Interface edits in a nanobody designed against Enterococcus adenylate kinase

Target, adenylate kinase from Enterococcus: MRRNTKKAKFFIALVKKYQMSPFYSFEILKEIYLYKVTDREISGLLNALKNDELLETNQKRITRSGRVQYIWKLTEKGMIEYHRLMEL

Starting nanobody (VHH) binder: QVQLQESGGGLVQPGGSLRLSCSASGSISNILFMGWYRQALGKQRELVANIFRDGSTNYIDSVKGRFTISRDNAKNMVYLQMNSLKPEDTAVYFCNALQIIRGRGLTLARYWGQGTQVTVSS

Modelled complex:
């Protein structure tokens, strides 16, 4: 991916926080991206990374209220892309 | 092939301190990050802290402000300074590394040490 973009900075933040551990999108709002980012903006970035195969979601949880929460995970391709970004 | 060896575990009273060390040897190029996991009796192994190639760090919330991960690149050592220890910190602590391996393409390899016991008890 192109360096120093909003997408690249968001991706690097996910790698540093979660590595390859699973997470929910709601965990991101206050811990990784400090600027005023809506749930829609985070969803767009997650889907962009999914389309690049750097991120996957193969599982979901349904809350007691019936809300669907997707479980996200960085891929091995994602870790290799992180390595490429950190090279000179 | 990377070999990881932990040291520095032991028995300590609540409020005490320990310093864990992890030495990395073998073919240690292209390590993305190193860090520490812990496993308490009857529980799953959990992340404690990582240090990344650029020197940045990440901690789980329960250890922030008490534990400090650091690195000595000249010695290929990673350290975990553990202060203000609590009984809930009792666990086996494992050093961990994730490496990029160059071959026909790029692949990942994950390595674990054998672990070192930390026991916090009055």
């Amino acid at each position: 991916m192109r360096r120093n973009t909003k997408k690249a900075k968001f991706f690097i933040a996910l790698v540093k926080k979660y590595q390859m551990s699973p997470f929910y999108s709601f965990e991101i709002l206050k811990e990784i991206y400090l600027y005023k980012v809506t749930d829609r903006e985070i969803s767009g970035l997650l889907n962009a990374l999914k389309n690049d195969e750097l991120l996957e979601t193969n599982q979901k949880r349904i809350t007691r209220s019936g809300r669907v929460q997707y479980i996200w995970k960085l891929t091995e391709k994602g870790m290799i892309e992180y390595h490429r970004l950190m090279e000179l | 092939q990377v070999q990881l060896q932990e040291s520095g575990g032991g028995l300590v009273q609540p409020g005490g301190s320990l310093r864990l060390s992890c030495s990395a040897s073998g073919s240690i190029s292209n390590i993305l990050f190193m860090g520490w996991y812990r496993q308490a009796l009857g529980k799953q192994r959990e992340l404690v802290a990582n240090i990344f190639r650029d020197g940045s760090t990440n901690y789980i919330d329960s250890v922030k402000g008490r534990f400090t991960i650091s690195r000595d690149n000249a010695k290929n050592m990673v350290y975990l300074q553990m202060n203000s220890l609590k009984p809930e910190d009792t666990a086996v602590y494992f050093c961990n590394a994730l490496q990029i391996i160059r071959g026909r393409g790029l692949t990942l390899a994950r390595y674990w040490g054998q672990g070192t016991q930390v026991t916090v008890s009055s």

The site has a largely nonpolar helical patch around target M79, I80, Y82 and H83, flanked by acidic E76 and E87, and a polar stretch at target K16 and Q19. Binder L32 and CDR3 initially cover the patch, while CDR2 meets the polar stretch. Numbering is sequential along each chain, not by an antibody scheme. All structures and outcomes reflect a prediction model's view, not laboratory measurement. Each variant is built on and compared with the best design so far, called the template.

N58S/L108V likely makes the binder tighter. In CDR2, N58 rests against target K16, whereas serine hydrogen bonds to that residue's backbone and to target Q19. In CDR3, the shorter valine keeps target E76 and trades M79 for I80. Either edit could supply the gain, and both enter the template.

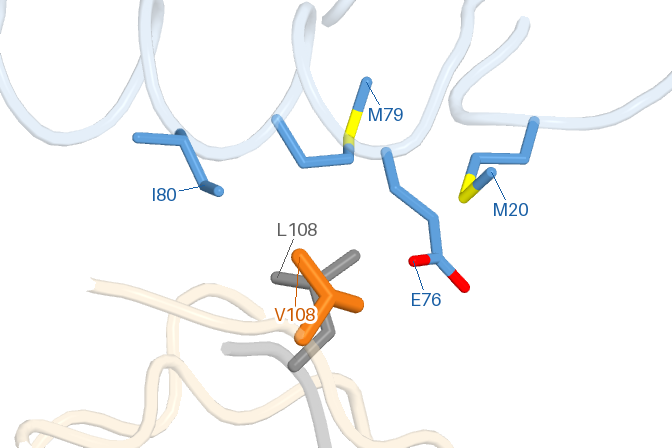
L108V beside target M20, E76, M79 and I80, with the old side chain gray, the new one orange and target residues blue. Throughout, dashed lines are the polar contacts of just the one model drawn; the text goes by what most predictions agree on, which may be fewer bonds.

With I51V/S56N in CDR2, predicted binding goes down sharply. Binder I51 has no steady contact in the template, while S56 hydrogen bonds to target K16. The longer asparagine may disturb that bond, but the variant cannot be placed reliably, so the cause is uncertain.

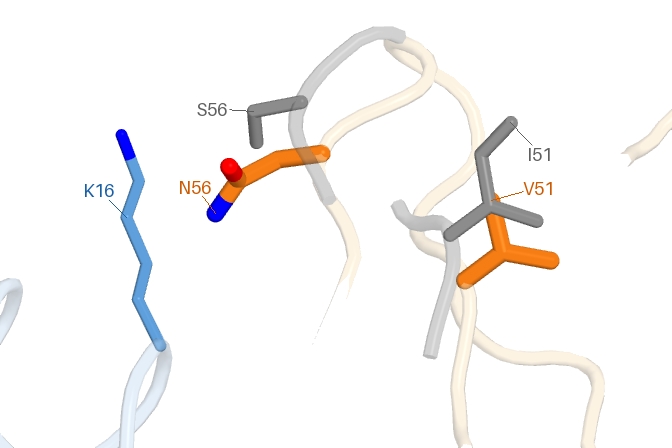
S56N and I51V beside target K16.

For L32Q/I100V, computed affinity is greatly worsened. Binder L32 in CDR1 lies against target M79 and H83, and I100 in CDR3 against target I80 and H83. No dependable bound structure emerges. Making one side chain polar and shortening the other plausibly weakens the cover over this patch.

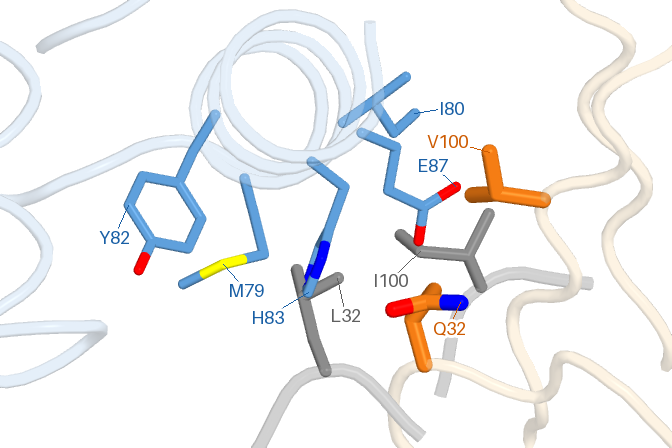
L32Q and I100V beside target M79, I80, Y82, H83 and E87.

In this binder, L32S/F52L strongly reduces predicted binding. Serine at 32 loses target M79 and only grazes H83, while leucine at 52 keeps target K16, Q19 and Y82 but loses V15. Hydrogen bonds from binder N50, S56 and S58 also disappear. New contacts elsewhere, including binder F33 with target V15, apparently do not compensate.

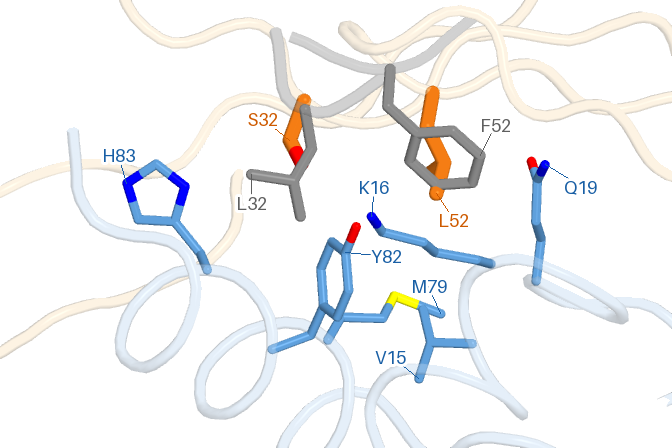
F52L and L32S beside target V15, K16, Q19, M79, Y82 and H83.

The prediction for T107I/V108R in CDR3 is far worse. Binder T107 only brushes target I80, whereas V108 sits against target E76 and I80. Arginine could in principle pair with the glutamate, but may be too bulky here. The variant has no reliable pose to confirm this.

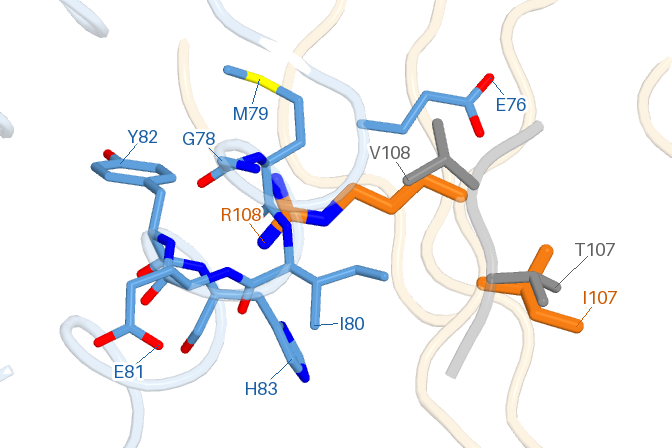
V108R and T107I laid onto the template's pose, beside target E76, G78, M79, I80, E81, Y82 and H83.

Carrying R53T/D54F, the binder is probably much weaker than the template. These CDR2 edits replace an arginine that hydrogen bonds to target H83 and an aspartate that forms a salt bridge with target K16. Phenylalanine cannot supply that charge pairing, a plausible cost, though the new contacts are unresolved.

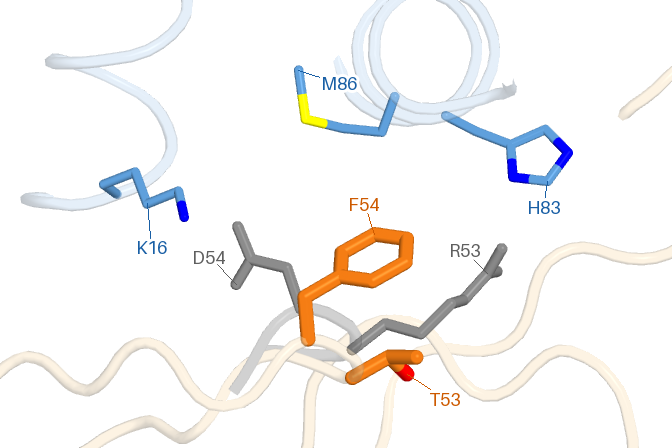
D54F and R53T laid onto the template's pose, beside target K16, H83 and M86.

L32G/L106A likely makes the binder far looser. Binder L32 covers target M79 and H83, and L106 in CDR3 covers target I80. The model finds no convincing placement, perhaps because both edits strip away nonpolar surface and glycine also makes CDR1 more flexible.

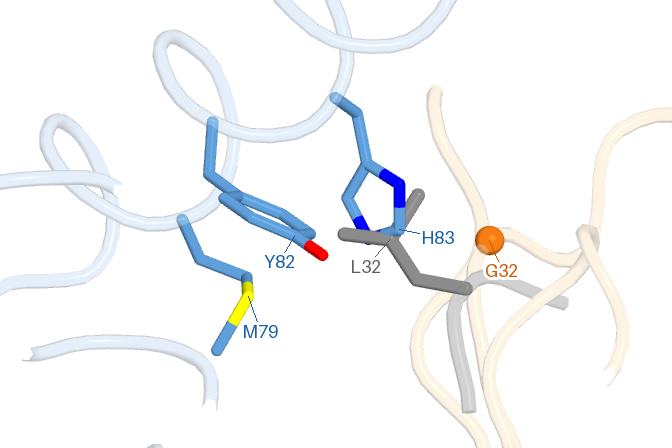
L32G beside target M79, Y82 and H83.

With N50Q/I100H, modelled binding drops steeply. Binder N50 in CDR2 touches and hydrogen bonds to target Q19, while I100 meets target I80 and H83. A longer amide may misalign the bond, and a polar ring may suit the patch poorly, but the variant's pose is too uncertain to tell.

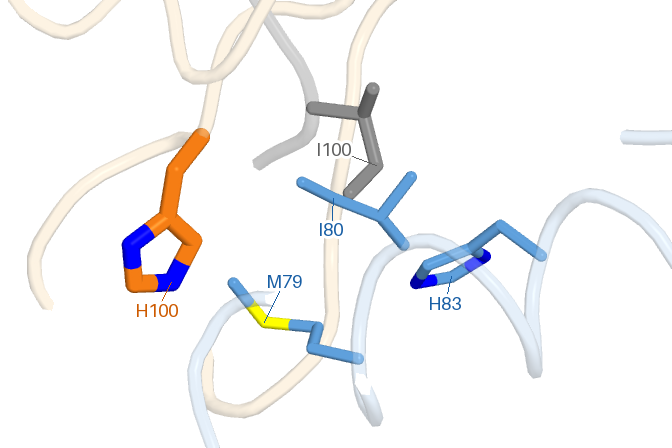
I100H beside target M79, I80 and H83.

For L98K/V108L, predicted affinity is much worsened. In CDR3, L98 contacts target M79, and V108 contacts target E76 and I80. No trustworthy complex results. Burying a lysine charge beside methionine could be costly, and the return to leucine at 108 may contribute.

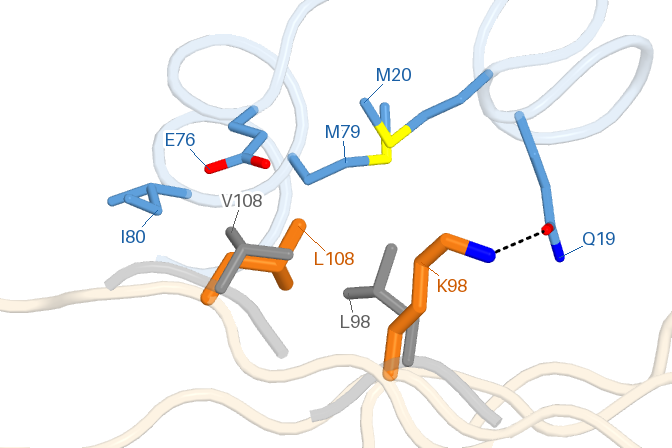
V108L and L98K beside target Q19, M20, E76, M79 and I80.

In this binder, F52M/L98Y boosts predicted binding. Methionine at 52 keeps target K16, Q19 and Y82 while giving up V15, and tyrosine at 98 keeps target M79 and adds M20. Binder F33 now reaches target V15, M20 and L74. This wider nonpolar packing seems to outweigh lost hydrogen bonds from binder N50 and S56 and the loss of L32's contact with target H83. Both edits are carried forward.

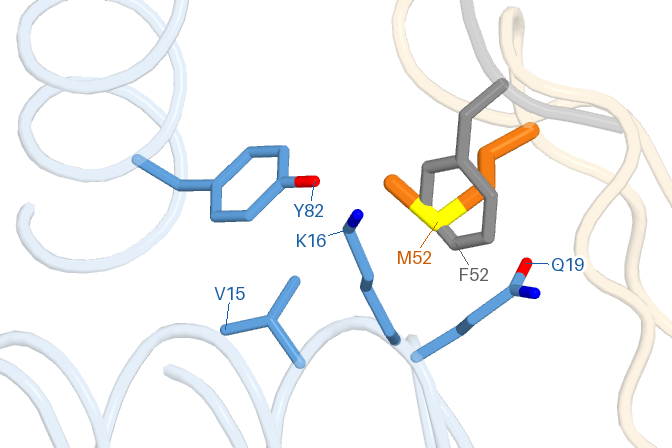
F52M beside target V15, K16, Q19 and Y82.

The computed verdict on F33E/Y98D is far worse. Binder F33 in CDR1 nestles among target V15, Q19, M20, L74 and M79, and binder Y98 shares both methionines. Replacing these rings with carboxylates, which are costly to remove from water, probably disrupts the hydrophobic core of the interface. No reliable pose remains.

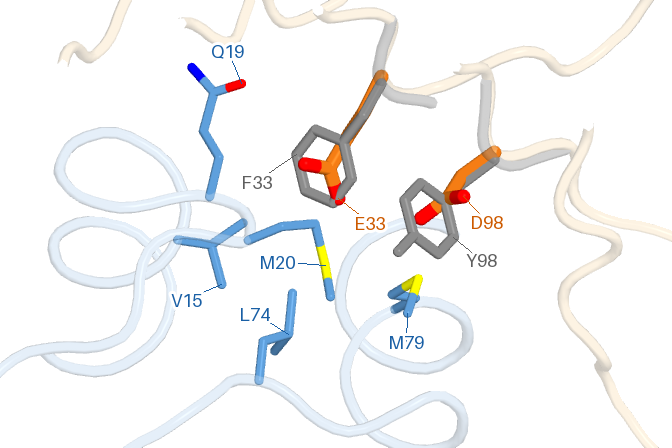
F33E and Y98D laid onto the template's pose, beside target V15, Q19, M20, L74 and M79.

Carrying I51E/S56I, the binder is probably weaker than the template, in which both positions now hydrogen bond to target Q19 through their backbones. Glutamate at 51 retains only a glancing contact, while isoleucine at 56 keeps its bond and leans on target K16. Binder D54 loses its salt bridge to that lysine, and S58 its hydrogen bond to target S21, which may explain the decline.

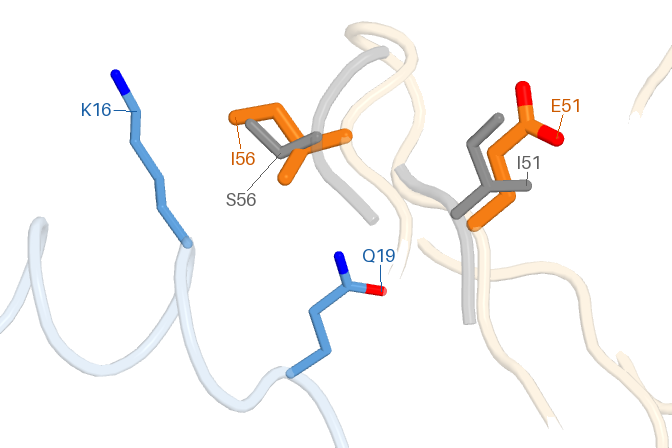
S56I and I51E beside target K16 and Q19.

R53S/R110Q likely makes the binder tighter. Binder R53, by now in a salt bridge with target E87, gives way to a serine with no stable contact, and CDR3 position 110 has none before or after. Binder M52 gains target V15, but the contacts do not clearly explain the improvement. Both edits join the template.

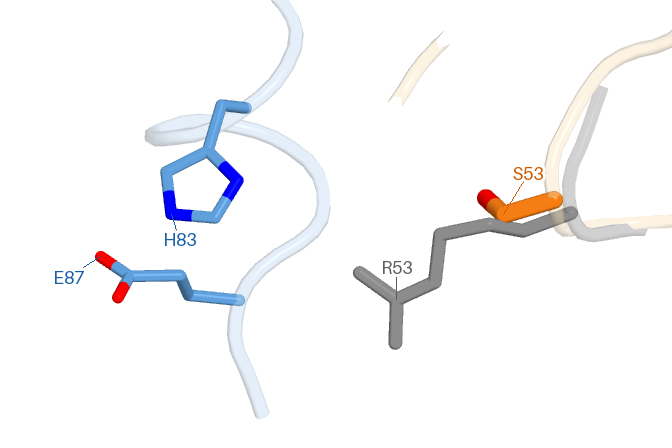
R53S beside target H83 and E87.

With S56E/I100F, expected binding goes down substantially. Binder position 56 keeps its backbone bond to target Q19, and phenylalanine at 100 meets target M79, I80 and H83 just as isoleucine does. Binder L106 even gains target H83, so the contacts leave this large loss unexplained.

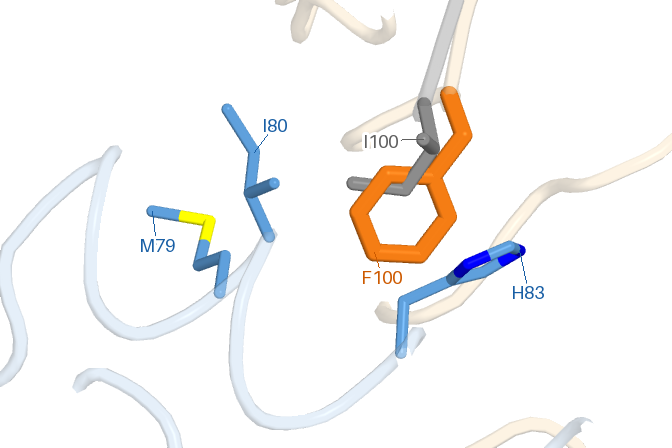
I100F beside target M79, I80 and H83.

For I28T/I51V, predicted affinity is roughly maintained, and the template is unchanged. CDR1 position 28 makes no steady contact with either side chain. Valine at 51 preserves the backbone bond to target Q19. This tolerance suggests that S56N was the costly part of I51V/S56N, although the templates differ.

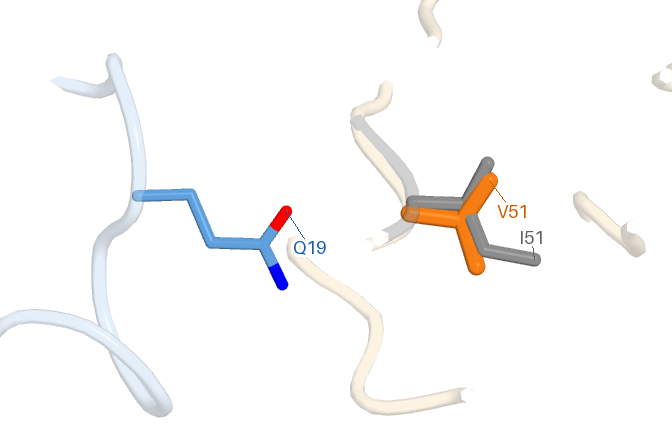
I51V beside target Q19.

In this binder, M52R/V108I greatly reduces modelled binding. Arginine at 52 hydrogen bonds to the backbone of target K16, but brings positive charge close to that lysine and abandons target V15, Q19 and Y82. Binder D54 loses its salt bridge, and N50 and I51 lose hydrogen bonds. Isoleucine at 108 keeps valine's contacts and adds a backbone bond to target E76, making the arginine the likelier cause.

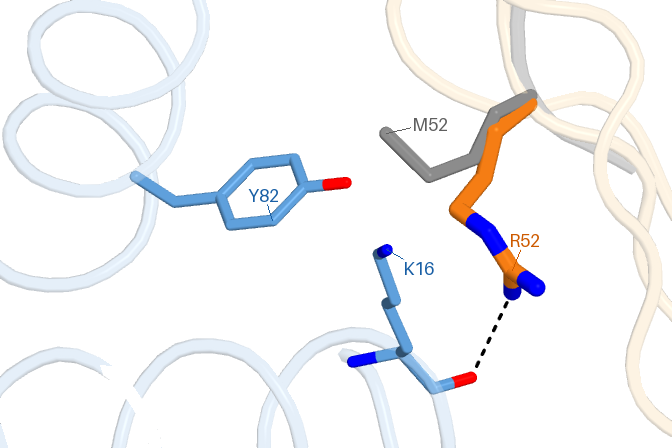
M52R beside target K16 and Y82, with the template laid onto the new pose.

The prediction for F33E/M52A is much worse. Binder F33 and M52 share target V15 and Q19, and between them also cover target K16, M20, L74, M79 and Y82. The variant finds no settled position, plausibly because a charged glutamate and a small alanine cannot replace that packing.

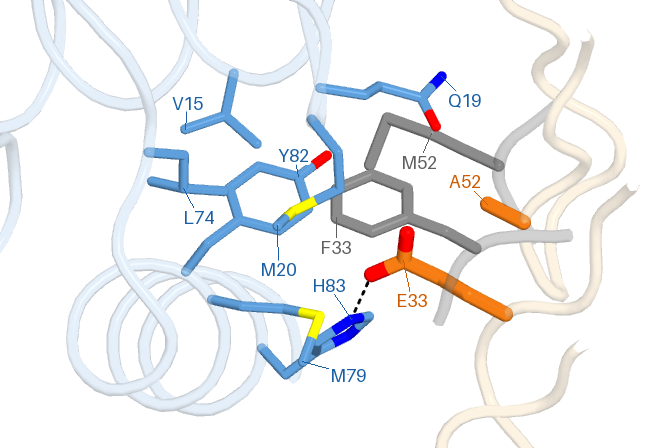
F33E and M52A beside target V15, Q19, M20, L74, M79, Y82 and H83.

Carrying M52F/V108L, the binder is probably far weaker than the template. Both edits restore starting residues, and the pose shifts. Phenylalanine loses target V15 and Q19, while leucine trades target I80 for M20. Despite some new contacts, binder F33 loses target M20 and L74, suggesting that the bulkier pair pushes the core out of register.

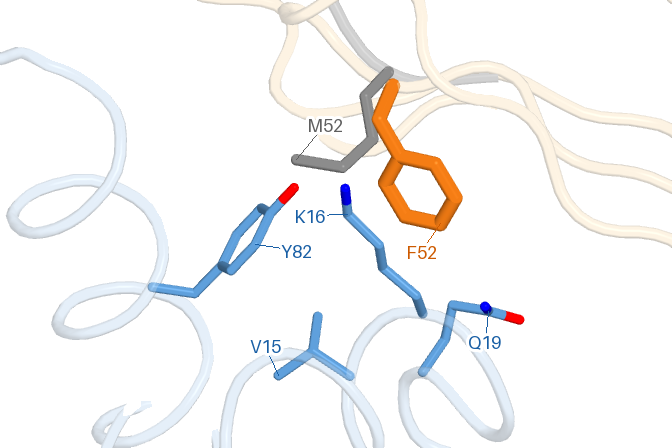
M52F beside target V15, K16, Q19 and Y82, with the template laid onto the new pose.

The best design overall carries F52M/R53S/N58S/L98Y/L108V/R110Q. It is predicted to bind far better than the starting nanobody, and its interface is modelled with confidence.

Final sequence: QVQLQESGGGLVQPGGSLRLSCSASGSISNILFMGWYRQALGKQRELVANIMSDGSTSYIDSVKGRFTISRDNAKNMVYLQMNSLKPEDTAVYFCNAYQIIRGRGLTVAQYWGQGTQVTVSS

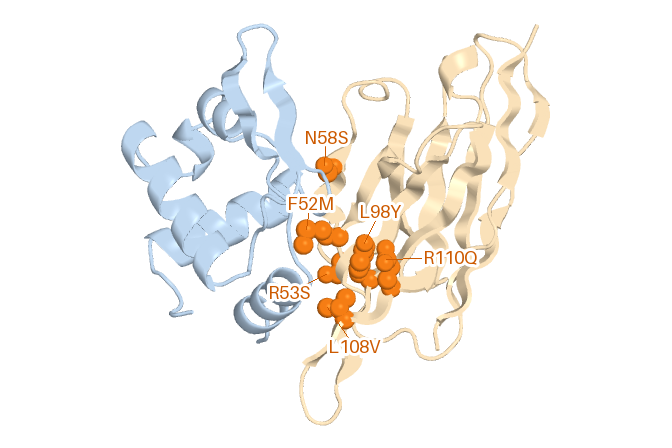
The final complex, with the target pale blue, the binder pale orange and side chains that differ from the start as orange spheres.

Against this target, the predictions favor a nonpolar core with aromatic side chains at binder 33 and 98 over target M20 and M79, and a flexible methionine at binder 52 against target V15 and Y82. Aliphatic binder L32, I100, L106 and a compact V108 cover the helix around target M79 and I80. On the polar side, they favor an acid at binder 54 for target K16, and small polar residues at binder 50, 56 and 58 for hydrogen bonds along target Q19 to S21. Binder R102 pairs with target E87 but is untested, while the arginines at binder 53 and 110 appear dispensable. Because the edits come in pairs, these individual preferences are inferences. The predictions disfavor charges in the core, positive charge beside target K16, smaller or polar replacements for binder L32, and added bulk at binder 56 or 108.